The binder covers a largely nonpolar patch of strands and adjoining loops near the C-terminus of its target, a BamA/TamA family outer membrane protein from Sphingomonadaceae. Every structure and binding effect described here comes from computation, not from measurement.

Target sequence: MPAPPPDAMNSNLSAIGPSFAYDTRDSATQPHRGVMLSANWLFGLRALGDSYSHDKLQMAANSYLPIGAGTVIALRGALCAAGGNAPYYDLCLFGANNDLRGYVTGRYRDKASWATQAEWRQHVSGRWGATAFVGLGGIAPSAGTIIDKGKLLPAGGIGLRYRPFRSNDVQLRVDLAAGKDDHAVYVGIAEAF

Starting binder, 63 residues: SEEEEYQRLKALALKAIKTGTEKDGQEFLEAFAEVQQANGGENSPENIELFLIFMRFLVKKNQ

In silico complex, binder last:
Amino acid sequence: MPAPPPDAMNSNLSAIGPSFAYDTRDSATQPHRGVMLSANWLFGLRALGDSYSHDKLQMAANSYLPIGAGTVIALRGALCAAGGNAPYYDLCLFGANNDLRGYVTGRYRDKASWATQAEWRQHVSGRWGATAFVGLGGIAPSAGTIIDKGKLLPAGGIGLRYRPFRSNDVQLRVDLAAGKDDHAVYVGIAEAF
Amino acid sequence: SEEEEYQRLKALALKAIKTGTEKDGQEFLEAFAEVQQANGGENSPENIELFLIFMRFLVKKNQ
Repeated sequence: MPAPPPDAMNSNLSAIGPSFAYDTRDSATQPHRGVMLSANWLFGLRALGDSYSHDKLQMAANSYLPIGAGTVIALRGALCAAGGNAPYYDLCLFGANNDLRGYVTGRYRDKASWATQAEWRQHVSGRWGATAFVGLGGIAPSAGTIIDKGKLLPAGGIGLRYRPFRSNDVQLRVDLAAGKDDHAVYVGIAEAF
Repeated sequence: SEEEEYQRLKALALKAIKTGTEKDGQEFLEAFAEVQQANGGENSPENIELFLIFMRFLVKKNQ
């Protein structure tokens, strides 16, 4: 991995921009149905203390389908496009936001990234649940070159869920995931997305 | 800020460990879940620390 440019070591990142969110999920932490759409477009300007003049557009969509018998299918798509003089640490970082599990955040990074994933979420017995997930995404030098200059990044994995309190539906999560060249364990509270 | 949220979560976690009560454990769990959902559930050292503190709480509570 190349070292960051010297001026990135002294960067001051300040950004503003419009955002949009639309959320019909039945739960933010343990969703079983609904959709979530989000977008933001942040501009880093010298007048706001930014060392570089750049922008970044990020968009995501989630959908959740209850199939019955304790089963939920969760779907997610995410896009990122950075323009201008985006510093190395503020490129589109593949692996962020669990997009995709199996990749260390930022090991793959460029001015464009995309990710799609599907997760089968199954209640098993009592406090326990299990999941399986697959995903495909990539990075590219720009949004317009995703097809012809992009790098394809597949991923997949399995997970375990545990509900510690009967009066509360929030669950502990442990996921084992593998990407193209690596694997990872993720721990957390609530679903990955 | 993100640092303020982390310090708040850590304080809730330490309170839950200190008291050992289900009420304090649930308060921490719910706050942690809300922050993780807002921040995308990063596998950061801070999130791992908070997760491990909660595991300690669960072990202590079940003794």

At the start, binder helix 2 lies along target F165, V170 and I189, while helix 3 meets target P164, F165, L172 and V187. The loop between these helices reaches the target strand at V185. Each round mutates the incumbent, the best design so far.

Round 1 combines Q26M, A38K, F51L and L58M, and in this variant the predicted bond with the target is stronger than in the starting design. In helix 2, M26 gives up glutamine's hydrogen bond to target S167 but still rests against F165 and S167, while position 38 stays off the interface. In helix 3, L51 keeps target V187 and G188 but loses L172, and M58 retains P164. Flexible, nonpolar methionine plausibly suits the surface around target P164 and F165, although no single mutation can be credited. All four are carried forward.

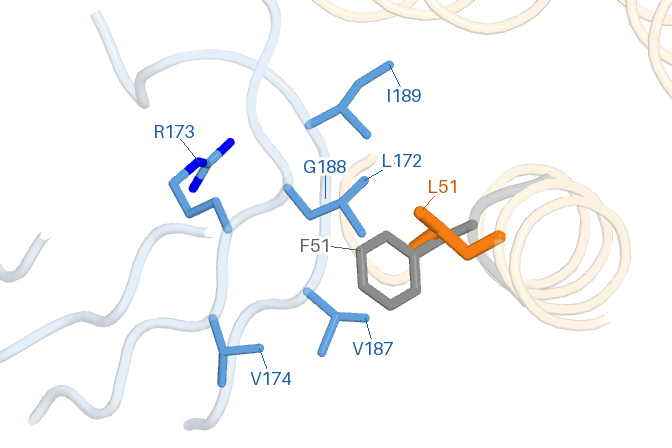
F51L beside target L172, V187, G188 and I189, with the old side chain in gray, the new one in orange and target residues in blue. The close-ups each come from a single predicted structure, whose polar contacts are dashed; the description keeps to bonds found in a majority of the models.

Round 2 tests N43V, which, according to the prediction, makes the binder far better at holding the target. In the binder loop, N43 hydrogen-bonds to the backbone of target V185 and V187, whereas valine only grazes V187 and G188. The pose shifts: binder E22 gains a hydrogen bond to target S167, M26 reaches V170 and I48 meets V187, though L29 and E30 lose contacts. The benefit may come from releasing asparagine's hold on the strand so that the helices can resettle. This variant becomes the incumbent.

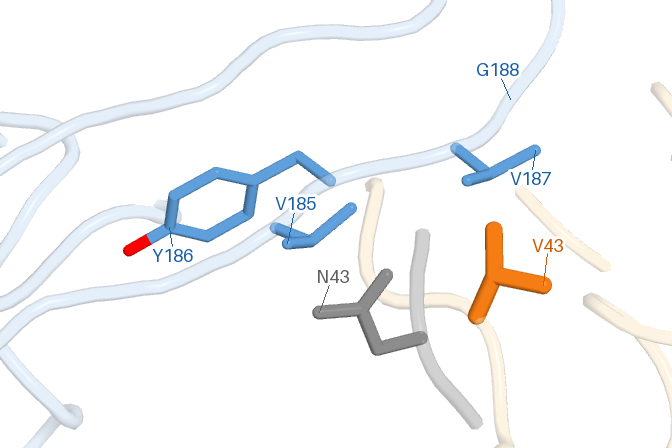
N43V next to target residues V185 to G188.

Round 3 introduces M26I, L51F, M55F and N62L, following which the binder is predicted to bind much more weakly. I26 loses target V170. F51 keeps L172, V187 and G188 but loses I189, and F55 adds V174 to the W128, Y162 and L172 that methionine touches. At the end of helix 3, L62 stays in place but cannot make asparagine's hydrogen bonds to target Y162 and the P164 backbone. Losing these bonds could be costly, but this round cannot separate the mutations, and the set is dropped.

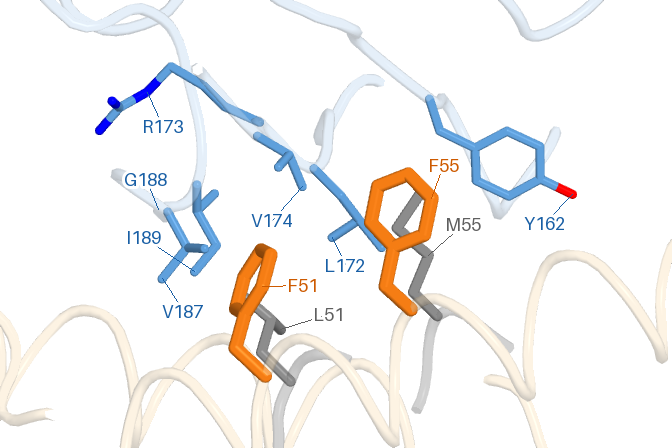
L51F and M55F among target Y162, L172, V174, V187 and I189.

Round 4 makes N62V alone, and the modelled bond with the target is far weaker than in the incumbent. The asparagine lies against target R127 and hydrogen-bonds to Y162 and the P164 backbone; valine touches F165 instead. Binder L51 and L52 also lose target V187. The amide appears to anchor the end of helix 3 in a way that a nonpolar side chain cannot, and N62 stays.

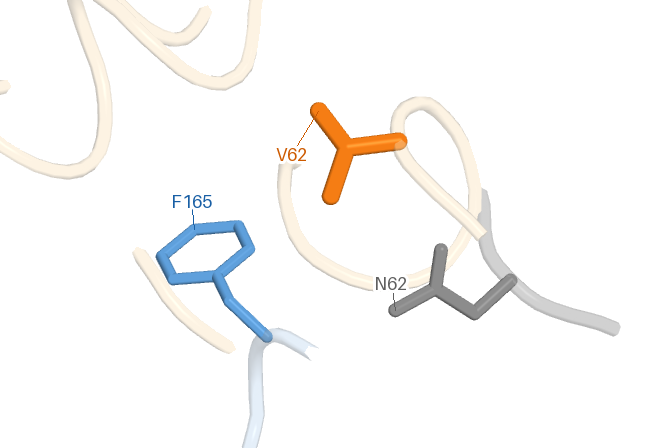
N62V near target F165, with the old binder superimposed on the new pose.

Round 5 tests E22N, which the prediction says makes the binder worse at holding the target. Position 22, in helix 2, still touches target F165 but loses its hydrogen bond to S167, and binder F54 also leaves F165. Asparagine is shorter than glutamate and may lack the reach to engage the polar side chains of this target loop. E22 is retained.

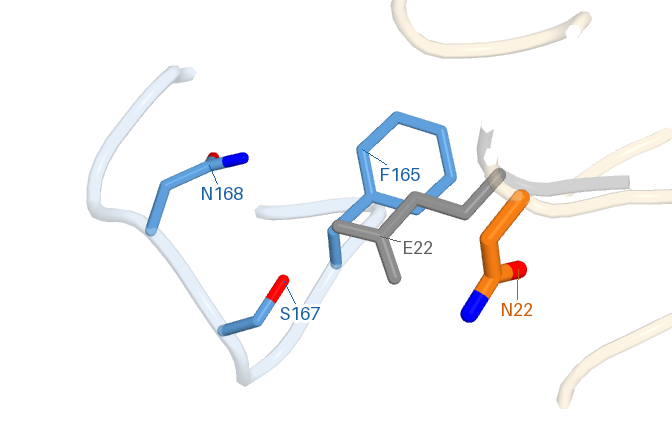
E22N facing target F165, S167 and N168.

In round 6, following E42A, the binder is expected to bind about as strongly as before. The loop glutamate touches target N97 and hydrogen-bonds to T105, while alanine makes no lasting contact. Those interactions at the rim of the site seem to contribute little, perhaps because water competes for them. The incumbent is unchanged.

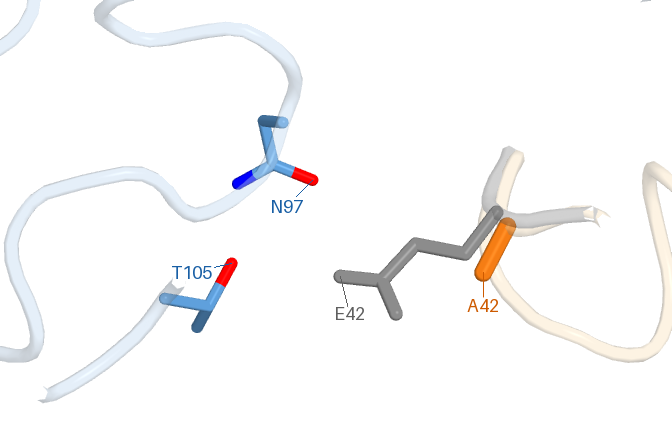
E42A with target N97 and T105.

Round 7 makes E42L, and in this variant the predicted bond is far weaker than in the incumbent. Leucine also gives up target N97 and T105, and only brushes A184 and V185. Since alanine loses the same contacts without penalty, their loss does not explain the result. A bulky nonpolar group may favor a different placement of the binder loop. The mutation is discarded.

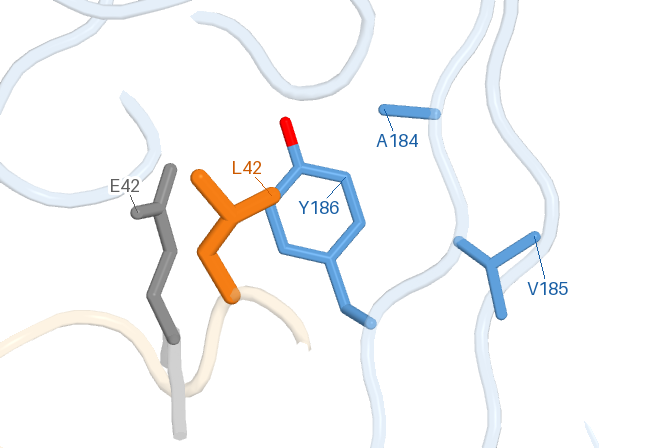
E42L near target A184, V185 and Y186, with the old binder overlaid on the new pose.

Round 8 tests F32Y, which by the prediction leaves the binder much worse at holding the target. In helix 2, F32 rests on target I189; tyrosine loses that contact and only skims V187 and G188. The added hydroxyl needs both room and a polar partner, and this nonpolar spot probably offers neither. F32 stays.

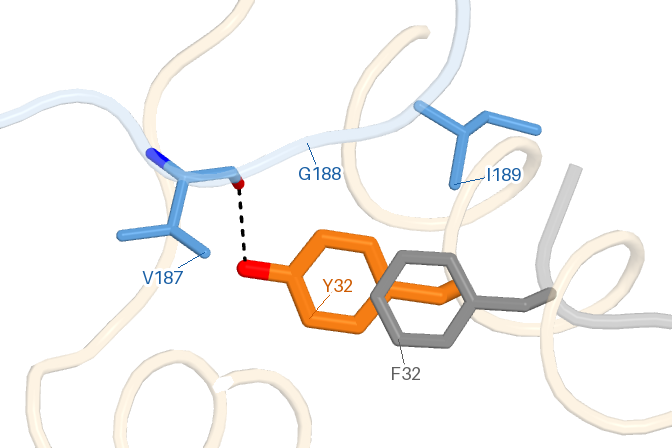
F32Y beside target V187, G188 and I189.

In round 9, following E3Y, predicted binding is about as strong as before. Position 3 lies in helix 1, and neither side chain makes persistent contact with the target, so the new ring has nothing to engage. The mutation is not kept.

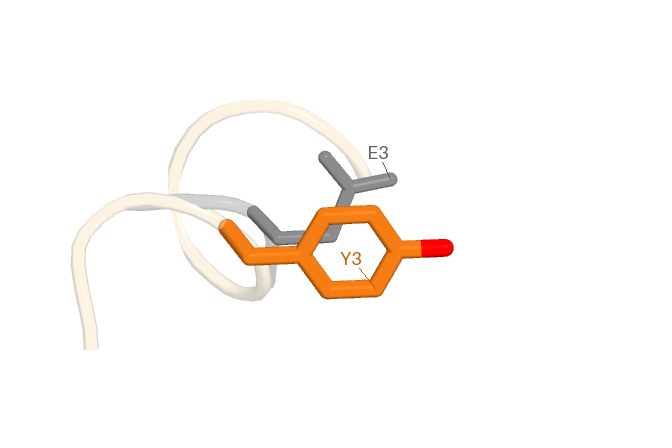
E3Y, with no target residue near enough to be drawn.

Round 10 combines L29F, G40T, M55Q and V59F, and the computed bond is far weaker than in the incumbent. The variant has no reliable placement, so its contacts cannot be read. In the incumbent, L29 touches target F165 and I189, G40 lies just within reach of N97, and M55 and V59 cover W128 and Y162. Larger side chains may crowd these sites, and glutamine brings a polar amide to an aromatic patch, but the cause is unresolved. None is adopted.

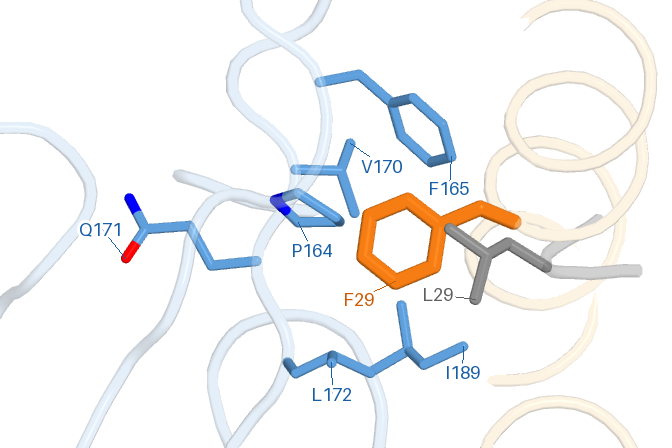
L29F amid target P164, F165, V170, L172 and I189.

Round 11 brings M26E, L29E, E42A and F54K, which are predicted to make the binder far worse at holding the target. Again the docking is uncertain. Binder M26, L29 and F54 all touch target F165 in the incumbent, and all now carry charges. E42A is neutral alone, so the likely cause is the cost of burying charge against a nonpolar surface, though the individual shares are unknown. The incumbent stands.

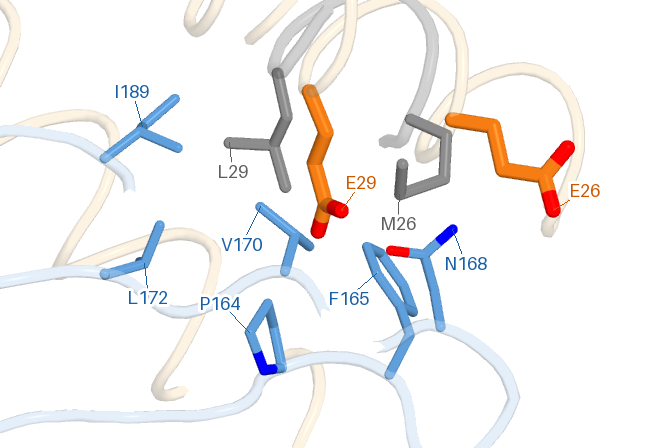
L29E and M26E near target F165, N168, V170 and I189, with the variant superimposed on the earlier design's pose.

In round 12, following M58F, the binder is expected to bind much more weakly, and no dependable pose emerges. M58 fits against target P164 and F165 while its backbone hydrogen-bonds to Y162. Both leucine and methionine are accommodated here, which suggests that a rigid ring is too bulky for this close approach of helix 3. M58 is kept.

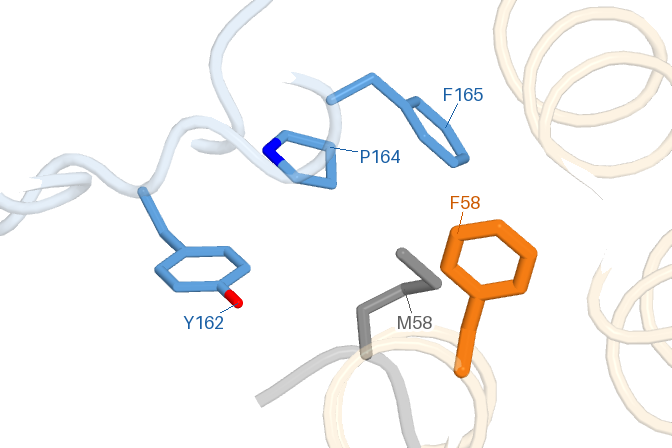
M58F by target Y162, P164 and F165, with the variant placed on the earlier design's pose.

Round 13 combines E22H, F32G, G40Q and L52Y, and the predicted bond is far weaker than in the incumbent. The binder takes a different pose. H22 loses target F165 and S167, G32 keeps only a trace of the I189 contact, and Y52 leaves V187. Q40 now touches target R101 and Y186 and makes a backbone hydrogen bond to R173. These new contacts apparently do not make up for the lost ones, though no one mutation can be blamed. The set is dropped.

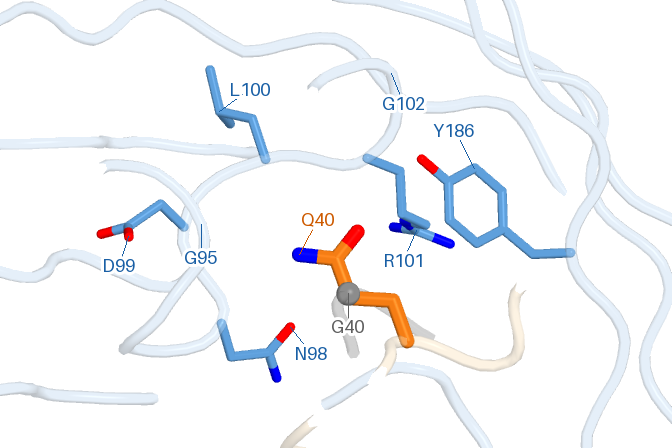
G40Q near target D99, R101 and Y186, with the old binder overlaid on the new pose.

Round 14 tests M55F alone, which, according to the prediction, makes the binder no better or worse at holding the target. Phenylalanine touches target W128, Y162 and L172, just as methionine does. This patch seems to accept either large nonpolar side chain. The incumbent keeps M55.

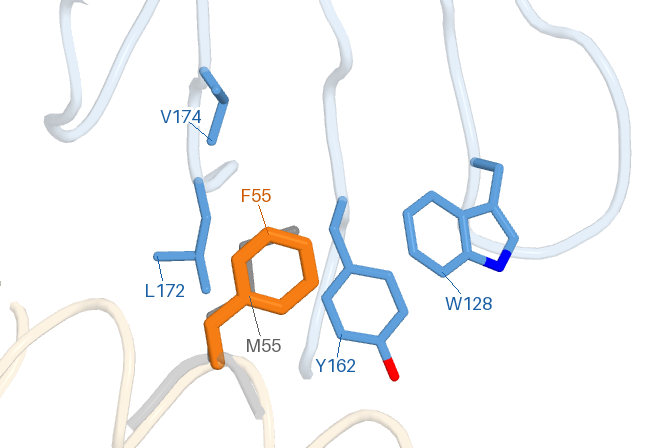
M55F against target W128, Y162, L172 and V174.

In round 15, following L51F, the binder is predicted to bind more strongly. Both side chains touch target L172, V187, G188 and I189, but the ring may fill the space over the glycine more fully. Binder L29 gains target L172, F32 gains V187 and E22 adds a hydrogen bond to N168, while a few other helix 2 contacts lapse. This variant becomes the incumbent, reversing one mutation from round 1. Together with round 14, it suggests that the loss in round 3 comes from M26I, N62L or the combination.

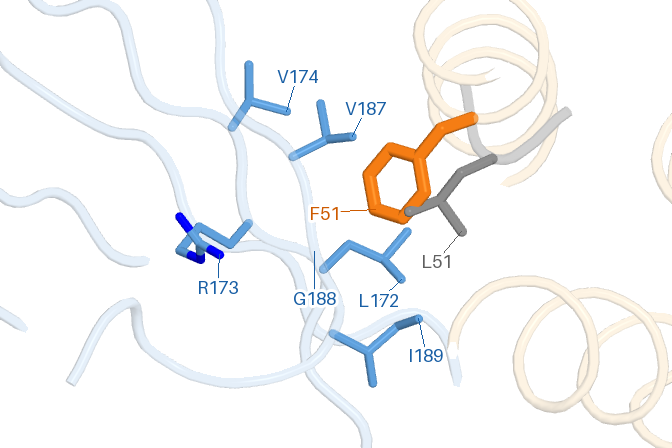
L51F over target L172, V174, V187, G188 and I189.

Round 16 makes V59A, and the modelled bond is about as strong as in the incumbent. Alanine still touches target W128 and Y162, while binder M55 picks up L160 and F51 loses I189. A small side chain appears sufficient at this point on helix 3. With no gain, V59 remains.

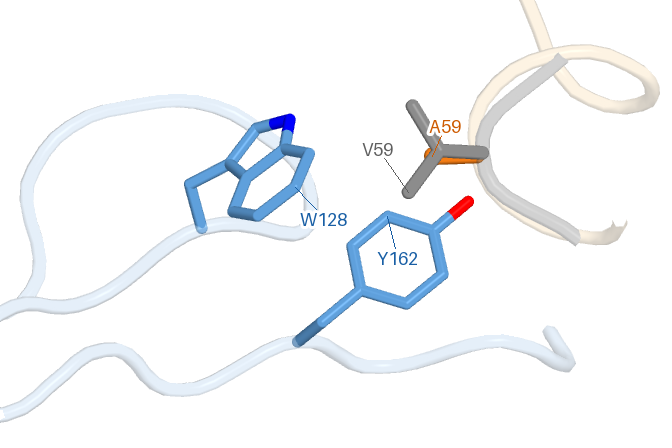
V59A next to target W128 and Y162.

Round 17 tests E22Y, which the prediction rates no better or worse at holding the target. Tyrosine keeps the contact with target F165 and the hydrogen bond to N168, but loses the bond to S167. Neither the negative charge nor that bond seems essential. Set against E22N, this suggests that length with a polar tip is what counts. E22 stays.

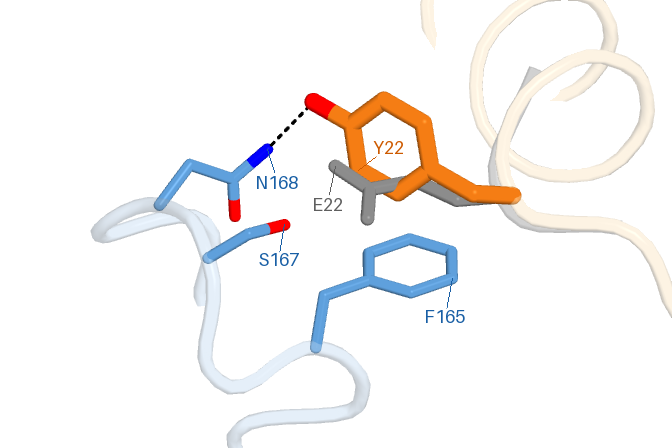
E22Y facing target F165, S167 and N168.

In round 18, following V43Q, the binder is expected to bind about as strongly as before. Valine touches target V187 in the incumbent, whereas glutamine makes no lasting contact, and binder F32 loses I189. The valine contact thus looks dispensable, consistent with the gain in round 2 coming from the removal of asparagine. V43 is retained.

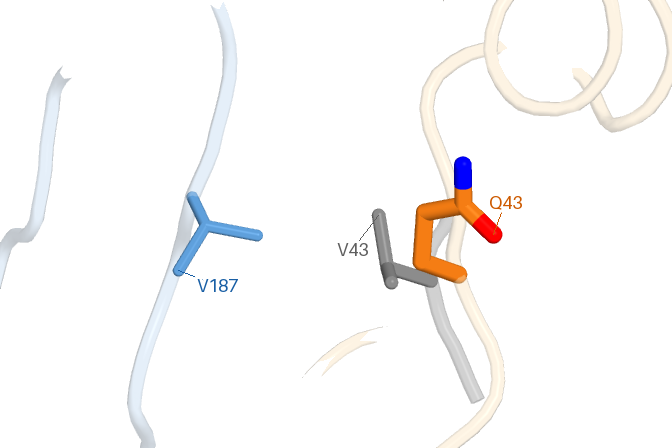
V43Q beside target V187.

The best design overall is the round 15 variant, which differs from the start by Q26M, A38K, N43V and L58M. It is predicted to bind far more strongly than the starting binder, and its interface is modelled with confidence.

Final binder: SEEEEYQRLKALALKAIKTGTEKDGMEFLEAFAEVQQKNGGEVSPENIELFLIFMRFMVKKNQ

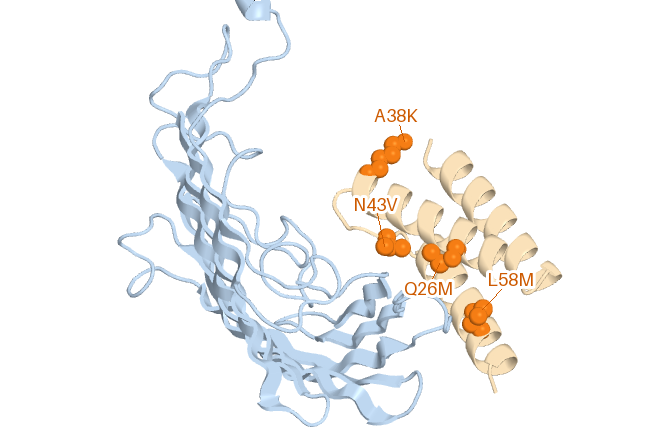
The final complex, with the target in pale blue, the binder in pale orange and the side chains that differ from the start as orange spheres.

The predictions favor a continuous nonpolar face on binder helices 2 and 3. F51 and F32 cover the target surface formed by L172, V187, G188 and I189, with phenylalanine preferred to leucine at 51 in the later pose and to tyrosine at 32. M26, L29 and F54 extend this face toward target F165 and V170, and charging them together is strongly disfavored. Against target W128 and Y162, position 55 accepts methionine or phenylalanine, and position 59 valine or alanine. Position 58 suits a flexible aliphatic side chain such as methionine, and not a phenyl ring.

At the edges, the predictions favor asparagine at binder position 62, hydrogen-bonded to target Y162 and the P164 backbone, and a long side chain with a polar tip at 22, reaching target S167 or N168. The binder loop needs few side-chain contacts of its own, but leucine at 42 and asparagine at 43 are best avoided.